# Reshaping a minibinder's interface with ribonuclease VapC

The target is the bacterial ribonuclease VapC: MNDLPDINVWLALVDKRHVHHAAAAHYWFDTSVRSRAFCRITANGFLRLSSNANVLPNPLSPHEAWITYRQFLLLPIIRWLPEPPTLDDSYCALTCAPGFFHRLWTDAYLAAFAISGQCRLVSFDGDFNRFAGLDFLHLSGPPP

The starting design is an 85-residue minibinder: GYSEEDRKEIKEIAKESIKFFEEQLGDDFNLDPNEFSKTQQYGLLLLLISWVYESLPEELKAKFNEKGIKQIEEVAEEAIEEFLQ

The target's site combines hydrophobic side chains, including L13, W28, F29, I67, F72, L74 and L75, with polar ones such as K16, E64 and Q71. The binder's second helix supplies most of the starting contacts, joined by its first and fourth helices and by loop residues.

All structures and binding outcomes here are computed, not measured. Each variant is compared with the parent, meaning the best design so far.

## 1. Y42D and W51H

Together, Y42D and W51H presumably make the binder far superior to the parent in predicted binding. Both sit in helix 2. D42 loses the tyrosine's contact with target H21 but stays against target K16, whose positive charge may suit a carboxylate. The smaller H51 keeps target L75 and releases P76. Neither substitution can be credited alone, and both are carried forward.

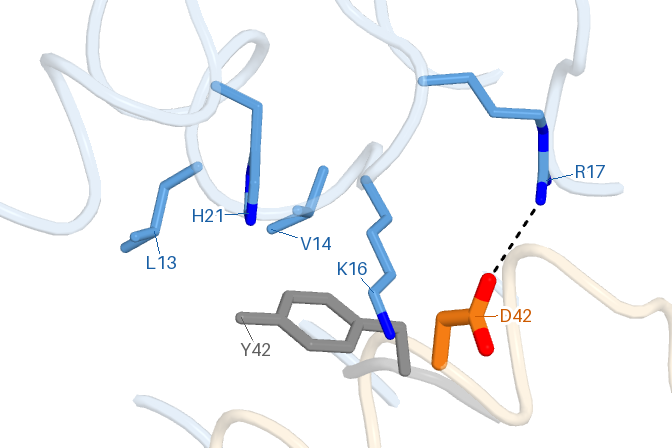
Y42D near target K16, R17 and H21, with the old side chain gray, the new one orange and target residues blue. These views use one predicted model apiece and draw its polar contacts as dashes; the text follows the consensus of the predictions, so the two can differ.

## 2. T39Y

According to the model, T39Y likely diminishes binding. Early in helix 2, T39 hydrogen-bonds to the target's R17 and N58 backbone while resting against L60. Tyrosine still reaches R17 and N58 but gives up the R17 hydrogen bond and the L60 contact, suggesting that a compact hydroxyl side chain fits better. The parent stays.

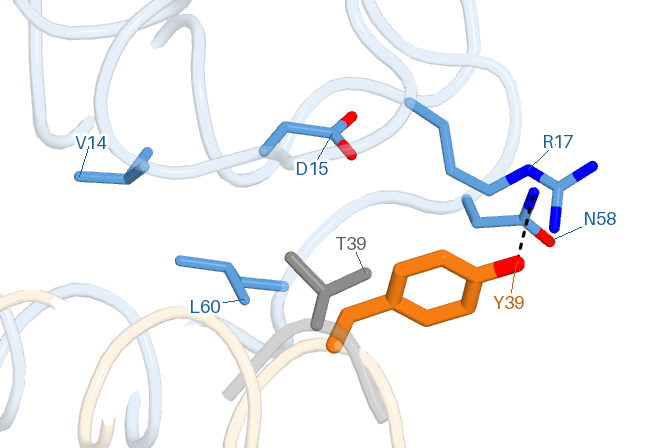
T39Y among target R17, N58 and L60.

## 3. L47I

The L47I variant's predicted affinity increases. In helix 2, leucine meets target Q71 and F72, and isoleucine adds target L75. Since the two are equal in size, the gain probably comes from shape, with branching nearer the backbone suiting this largely nonpolar patch. This variant becomes the parent.

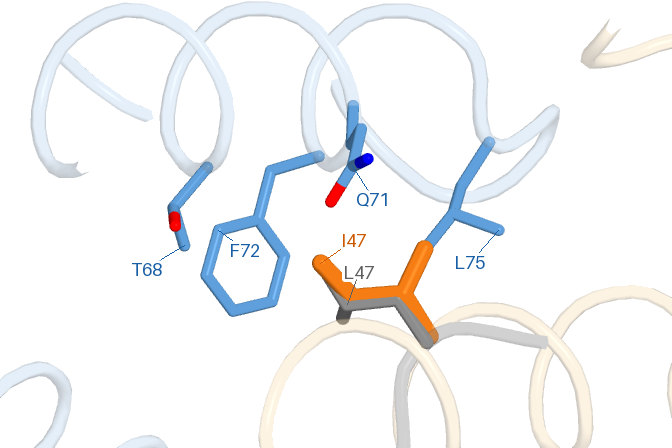
L47I beside target Q71, F72 and L75.

## 4. Q40Y and F64M

Modelled binding after Q40Y and F64M is tentatively improved. In the parent's helix 2, Q40 contacts only target E64. Tyrosine also lies against target I67 and hydrogen-bonds to Q71, while the binder's loop residue M64 largely withdraws from target F29. The added tyrosine contacts offer a plausible explanation, though the substitutions are not separated. Both are kept.

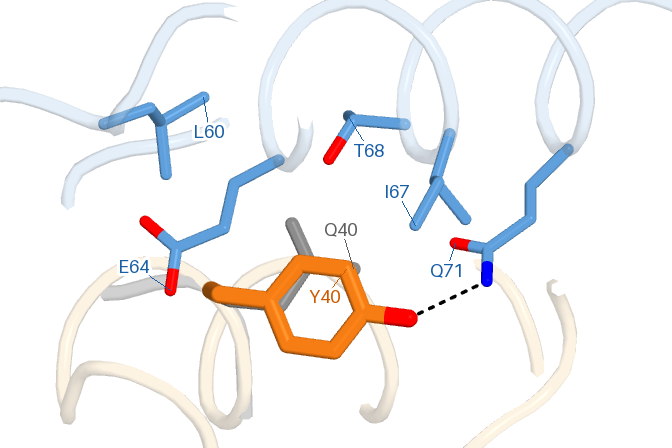
Q40Y with target E64, I67 and Q71.

## 5. Y53H

One would expect Y53H to bind about as tightly as the parent. Here, Y53 of helix 2 touches and hydrogen-bonds to target S32, whereas histidine only grazes target F29 and T31. That bond seems to add little, perhaps because water can satisfy the same groups. Y53 stays.

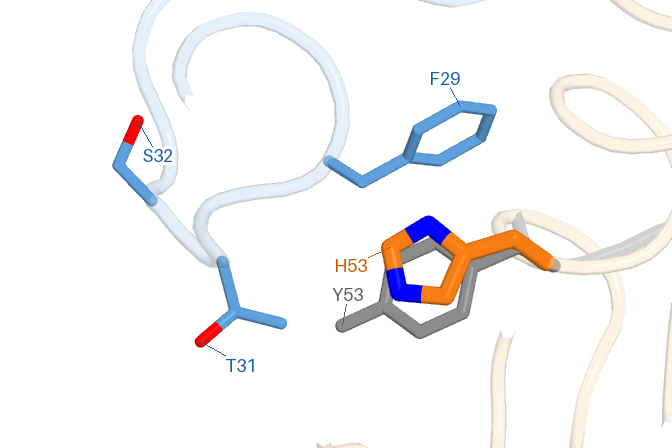
Y53H near target F29, T31 and S32.

## 6. M64L and E73Y

The variant with M64L and E73Y has a computed affinity similar to the parent's. Either loop residue at binder position 64 merely brushes target F29. In helix 4, Y73 trades a salt bridge with target K16 for a faint contact with F29. The contacts do not explain why this loss is tolerated. Neither substitution is kept.

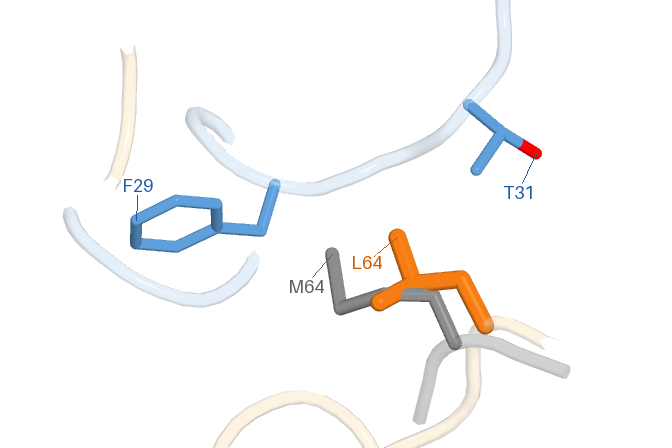
M64L near target F29 and T31.

## 7. L25M and G43R

L25M with G43R presumably leaves the binder far inferior to the parent in modelled binding. In helix 1, M25 preserves the contacts with target Q71 and L74. In helix 2, R43 presses against target V14 and L60 and hydrogen-bonds to the V14 and N58 backbones, but binder D42 loses target K16.

A long, positive side chain may crowd the space glycine leaves open, although methionine could share the blame. Extra contacts do not guarantee a gain, and the parent stands.

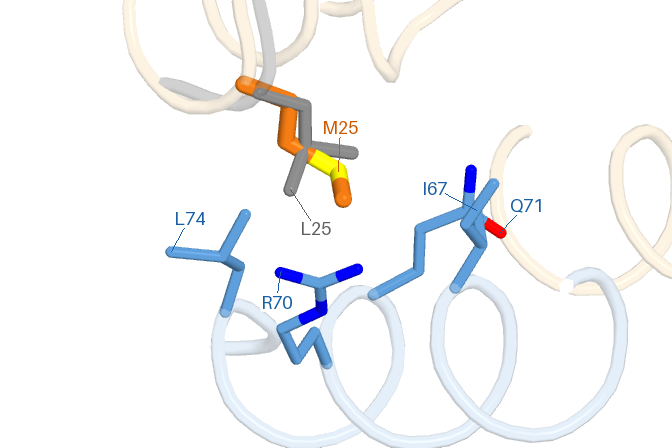
L25M alongside target I67, R70, Q71 and L74.

## 8. L44F

The model indicates that L44F likely enhances binding. In the parent, L44 of helix 2 hardly reaches target Q71, whereas phenylalanine settles against it, presumably by offering a broad, flat face. Binder L46 also gains target W28 and F29, and binder Y53 gains target T31, so the helix may sit more snugly. L44F is carried forward.

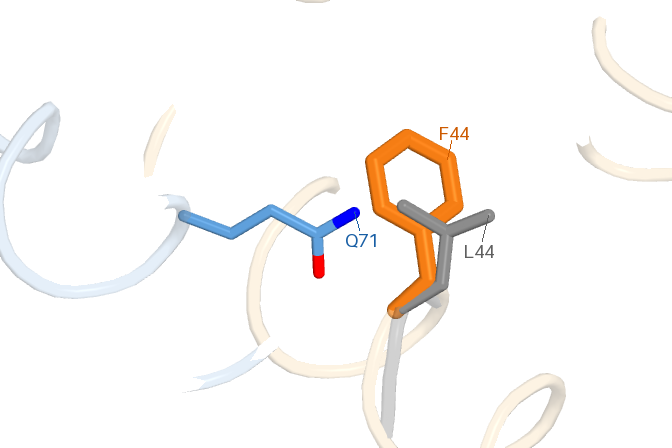
L44F next to target Q71.

## 9. E66N

The E66N variant's predicted affinity is maintained. E66, in helix 4, has only a glancing contact with target H26, and asparagine has no lasting partner. The negative charge appears dispensable at this fringe position. The parent is unchanged.

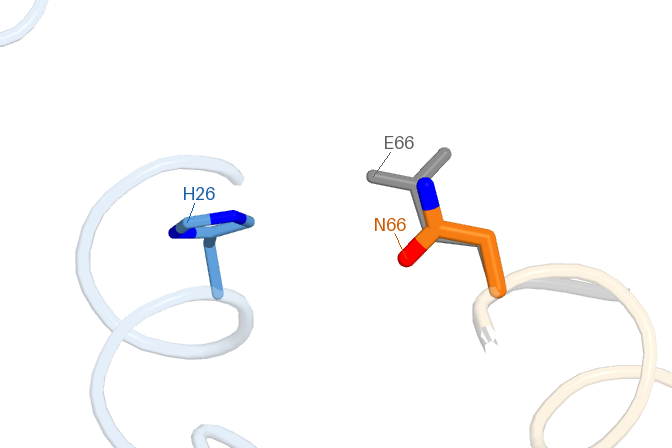
E66N near target H26.

## 10. D28E

Computed binding after D28E is tentatively unchanged. The longer loop side chain loses contact with target I67 but preserves the salt bridge to target R70. Either acid evidently reaches the flexible arginine, so the exact length may matter little. D28 is retained.

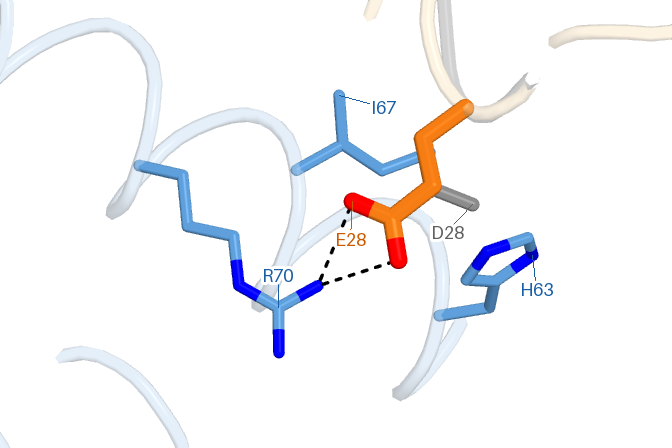
D28E with target H63, I67 and R70.

## 11. L46D and I49F

One would expect the variant with L46D and I49F to bind far more weakly than the parent. Both lie in helix 2. L46 nestles among target L13, W28 and F29, while aspartate makes only marginal contacts. F49 still meets F29, but binder I69 loses it, and binder E73 loses its salt bridge to target K16.

Putting a charge in a hydrophobic patch is the likelier cause, though the bulkier F49 may contribute. Both substitutions are dropped.

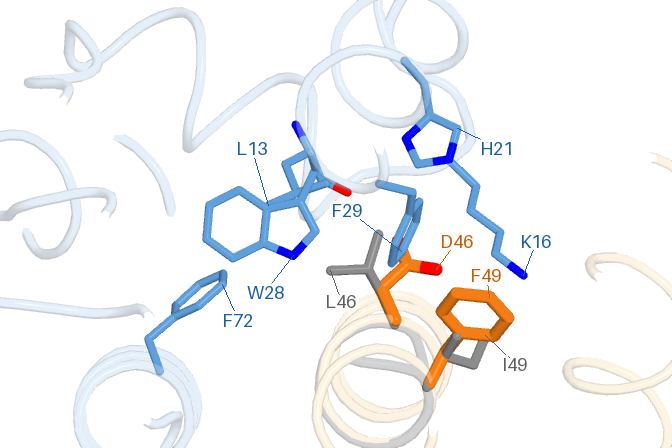
L46D and I49F among target L13, K16, W28 and F29.

## 12. F36I and I47V

With F36I and I47V, predicted affinity is similar to the parent's. In its loop, I36 loses target I67 and scarcely reaches E64. V47, branched like isoleucine, keeps target Q71, F72 and L75. New contacts elsewhere, including binder L25 with target I67, may offset the missing ring. The parent stays.

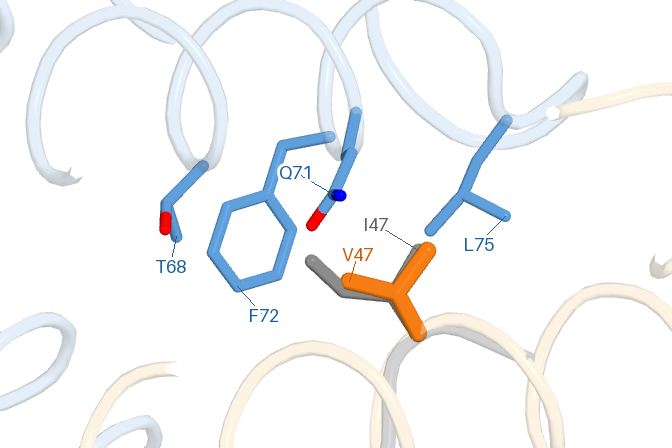
I47V beside target Q71, F72 and L75.

## 13. F44Y and H51Y

F44Y and H51Y presumably leave the binder on par with the parent in predicted binding. Y44 holds an aromatic ring against target Q71, as phenylalanine does. Y51 touches target P76 as well as L75, while binder T39 loses its hydrogen bond to target R17. These changes may be minor or may cancel, and neither substitution is adopted.

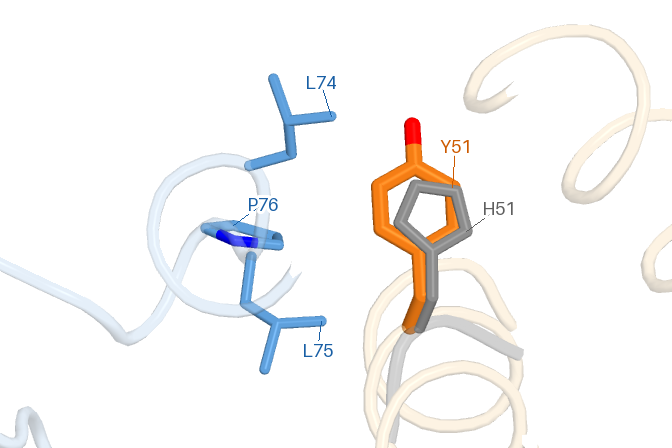
H51Y near target L74, L75 and P76.

## 14. H51N

By the model's account, H51N likely has no real effect on binding. Asparagine keeps histidine's contact with target L75, which suggests that this position does not need a ring. H51 remains.

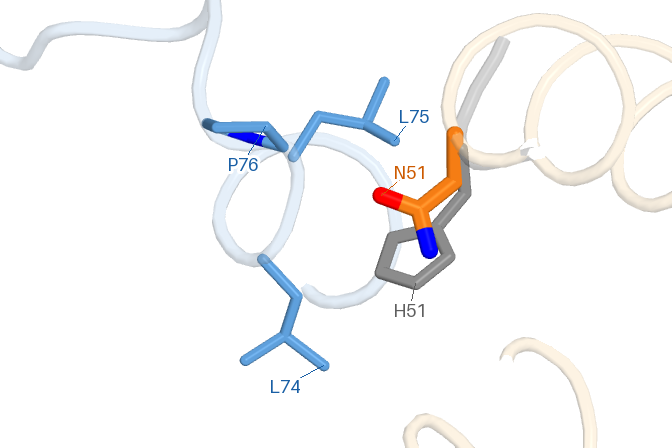
H51N beside target L74, L75 and P76.

## 15. H51M

The H51M variant's computed affinity holds steady. Methionine reaches target P76 in addition to L75, while binder L46 loses target W28. A nonpolar side chain matches these neighbours chemically, yet brings no net benefit. The parent is kept.

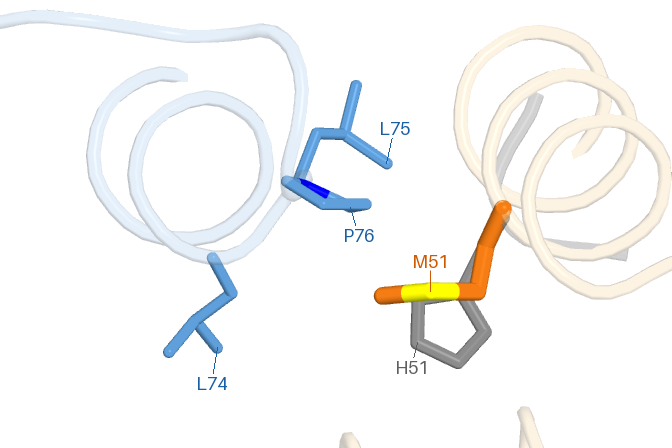
H51M with target L74, L75 and P76.

## 16. E66Q

Predicted binding after E66Q appears unchanged. Like glutamate, glutamine only skims target H26. This second neutral replacement supports the inference that charge at binder position 66 contributes little. E66 stays.

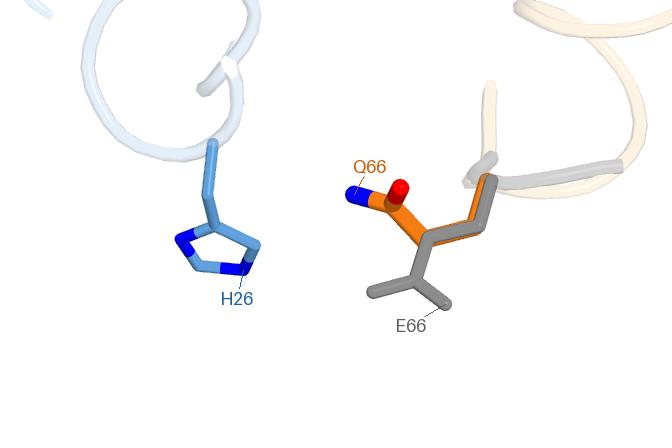
E66Q near target H26.

## 17. F21L and H51E

The variant with F21L and H51E has lower predicted affinity than the parent. In helix 1, F21 spans target Q71 and L74. Leucine keeps only L74, which neighbouring binder F20 now loses. E51 makes just faint contact with target L75 and P76. The lost ring, a charge beside nonpolar residues, or both could be responsible. Neither substitution is kept.

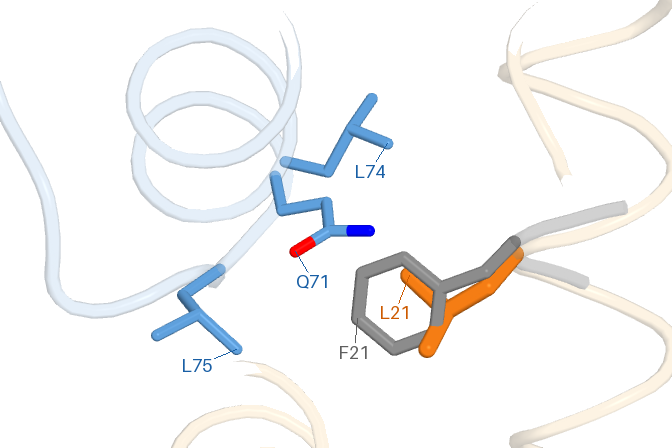
F21L beside target Q71, L74 and L75.

## What this target wants from a binder

The best design is variant 8, which carries Q40Y, Y42D, L44F, L47I, W51H and F64M. It is predicted to bind far better than the start, and its interface is modelled with confidence.

Its sequence is: GYSEEDRKEIKEIAKESIKFFEEQLGDDFNLDPNEFSKTYQDGFLLILISHVYESLPEELKAKMNEKGIKQIEEVAEEAIEEFLQ

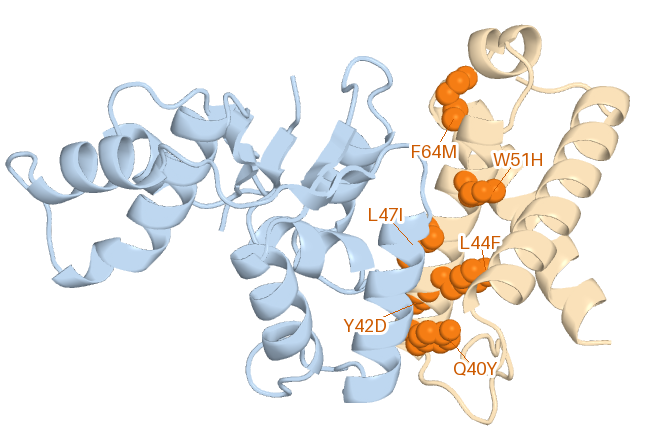
The final complex, with the target pale blue, the binder pale orange and side chains that differ from the start as orange spheres.

The predictions favor a second helix that covers the target's nonpolar surface. That means a hydrophobic L46 against target L13, W28 and F29, a beta-branched residue at 47 against target Q71, F72 and L75, and an aromatic ring at 44 against Q71. Binder Y40, favored as part of a pair, also engages Q71, while F20, F21 and L25 of helix 1 gather around target L74.

Around this core, the favored design has a small hydrogen-bonding T39 by target R17 and N58, an acid at binder position 28 facing target R70, and D42 and E73 by target K16. D42 is never tested alone, however, and E73 appears replaceable. Binder positions 53 and 66 tolerate the changes tried, and 51 accepts several uncharged side chains.

The predictions disfavor a bulky ring at 39. On the less direct evidence of paired substitutions, they also argue against arginine at 43, negative charge at 46 or 51, and removing the ring at 21.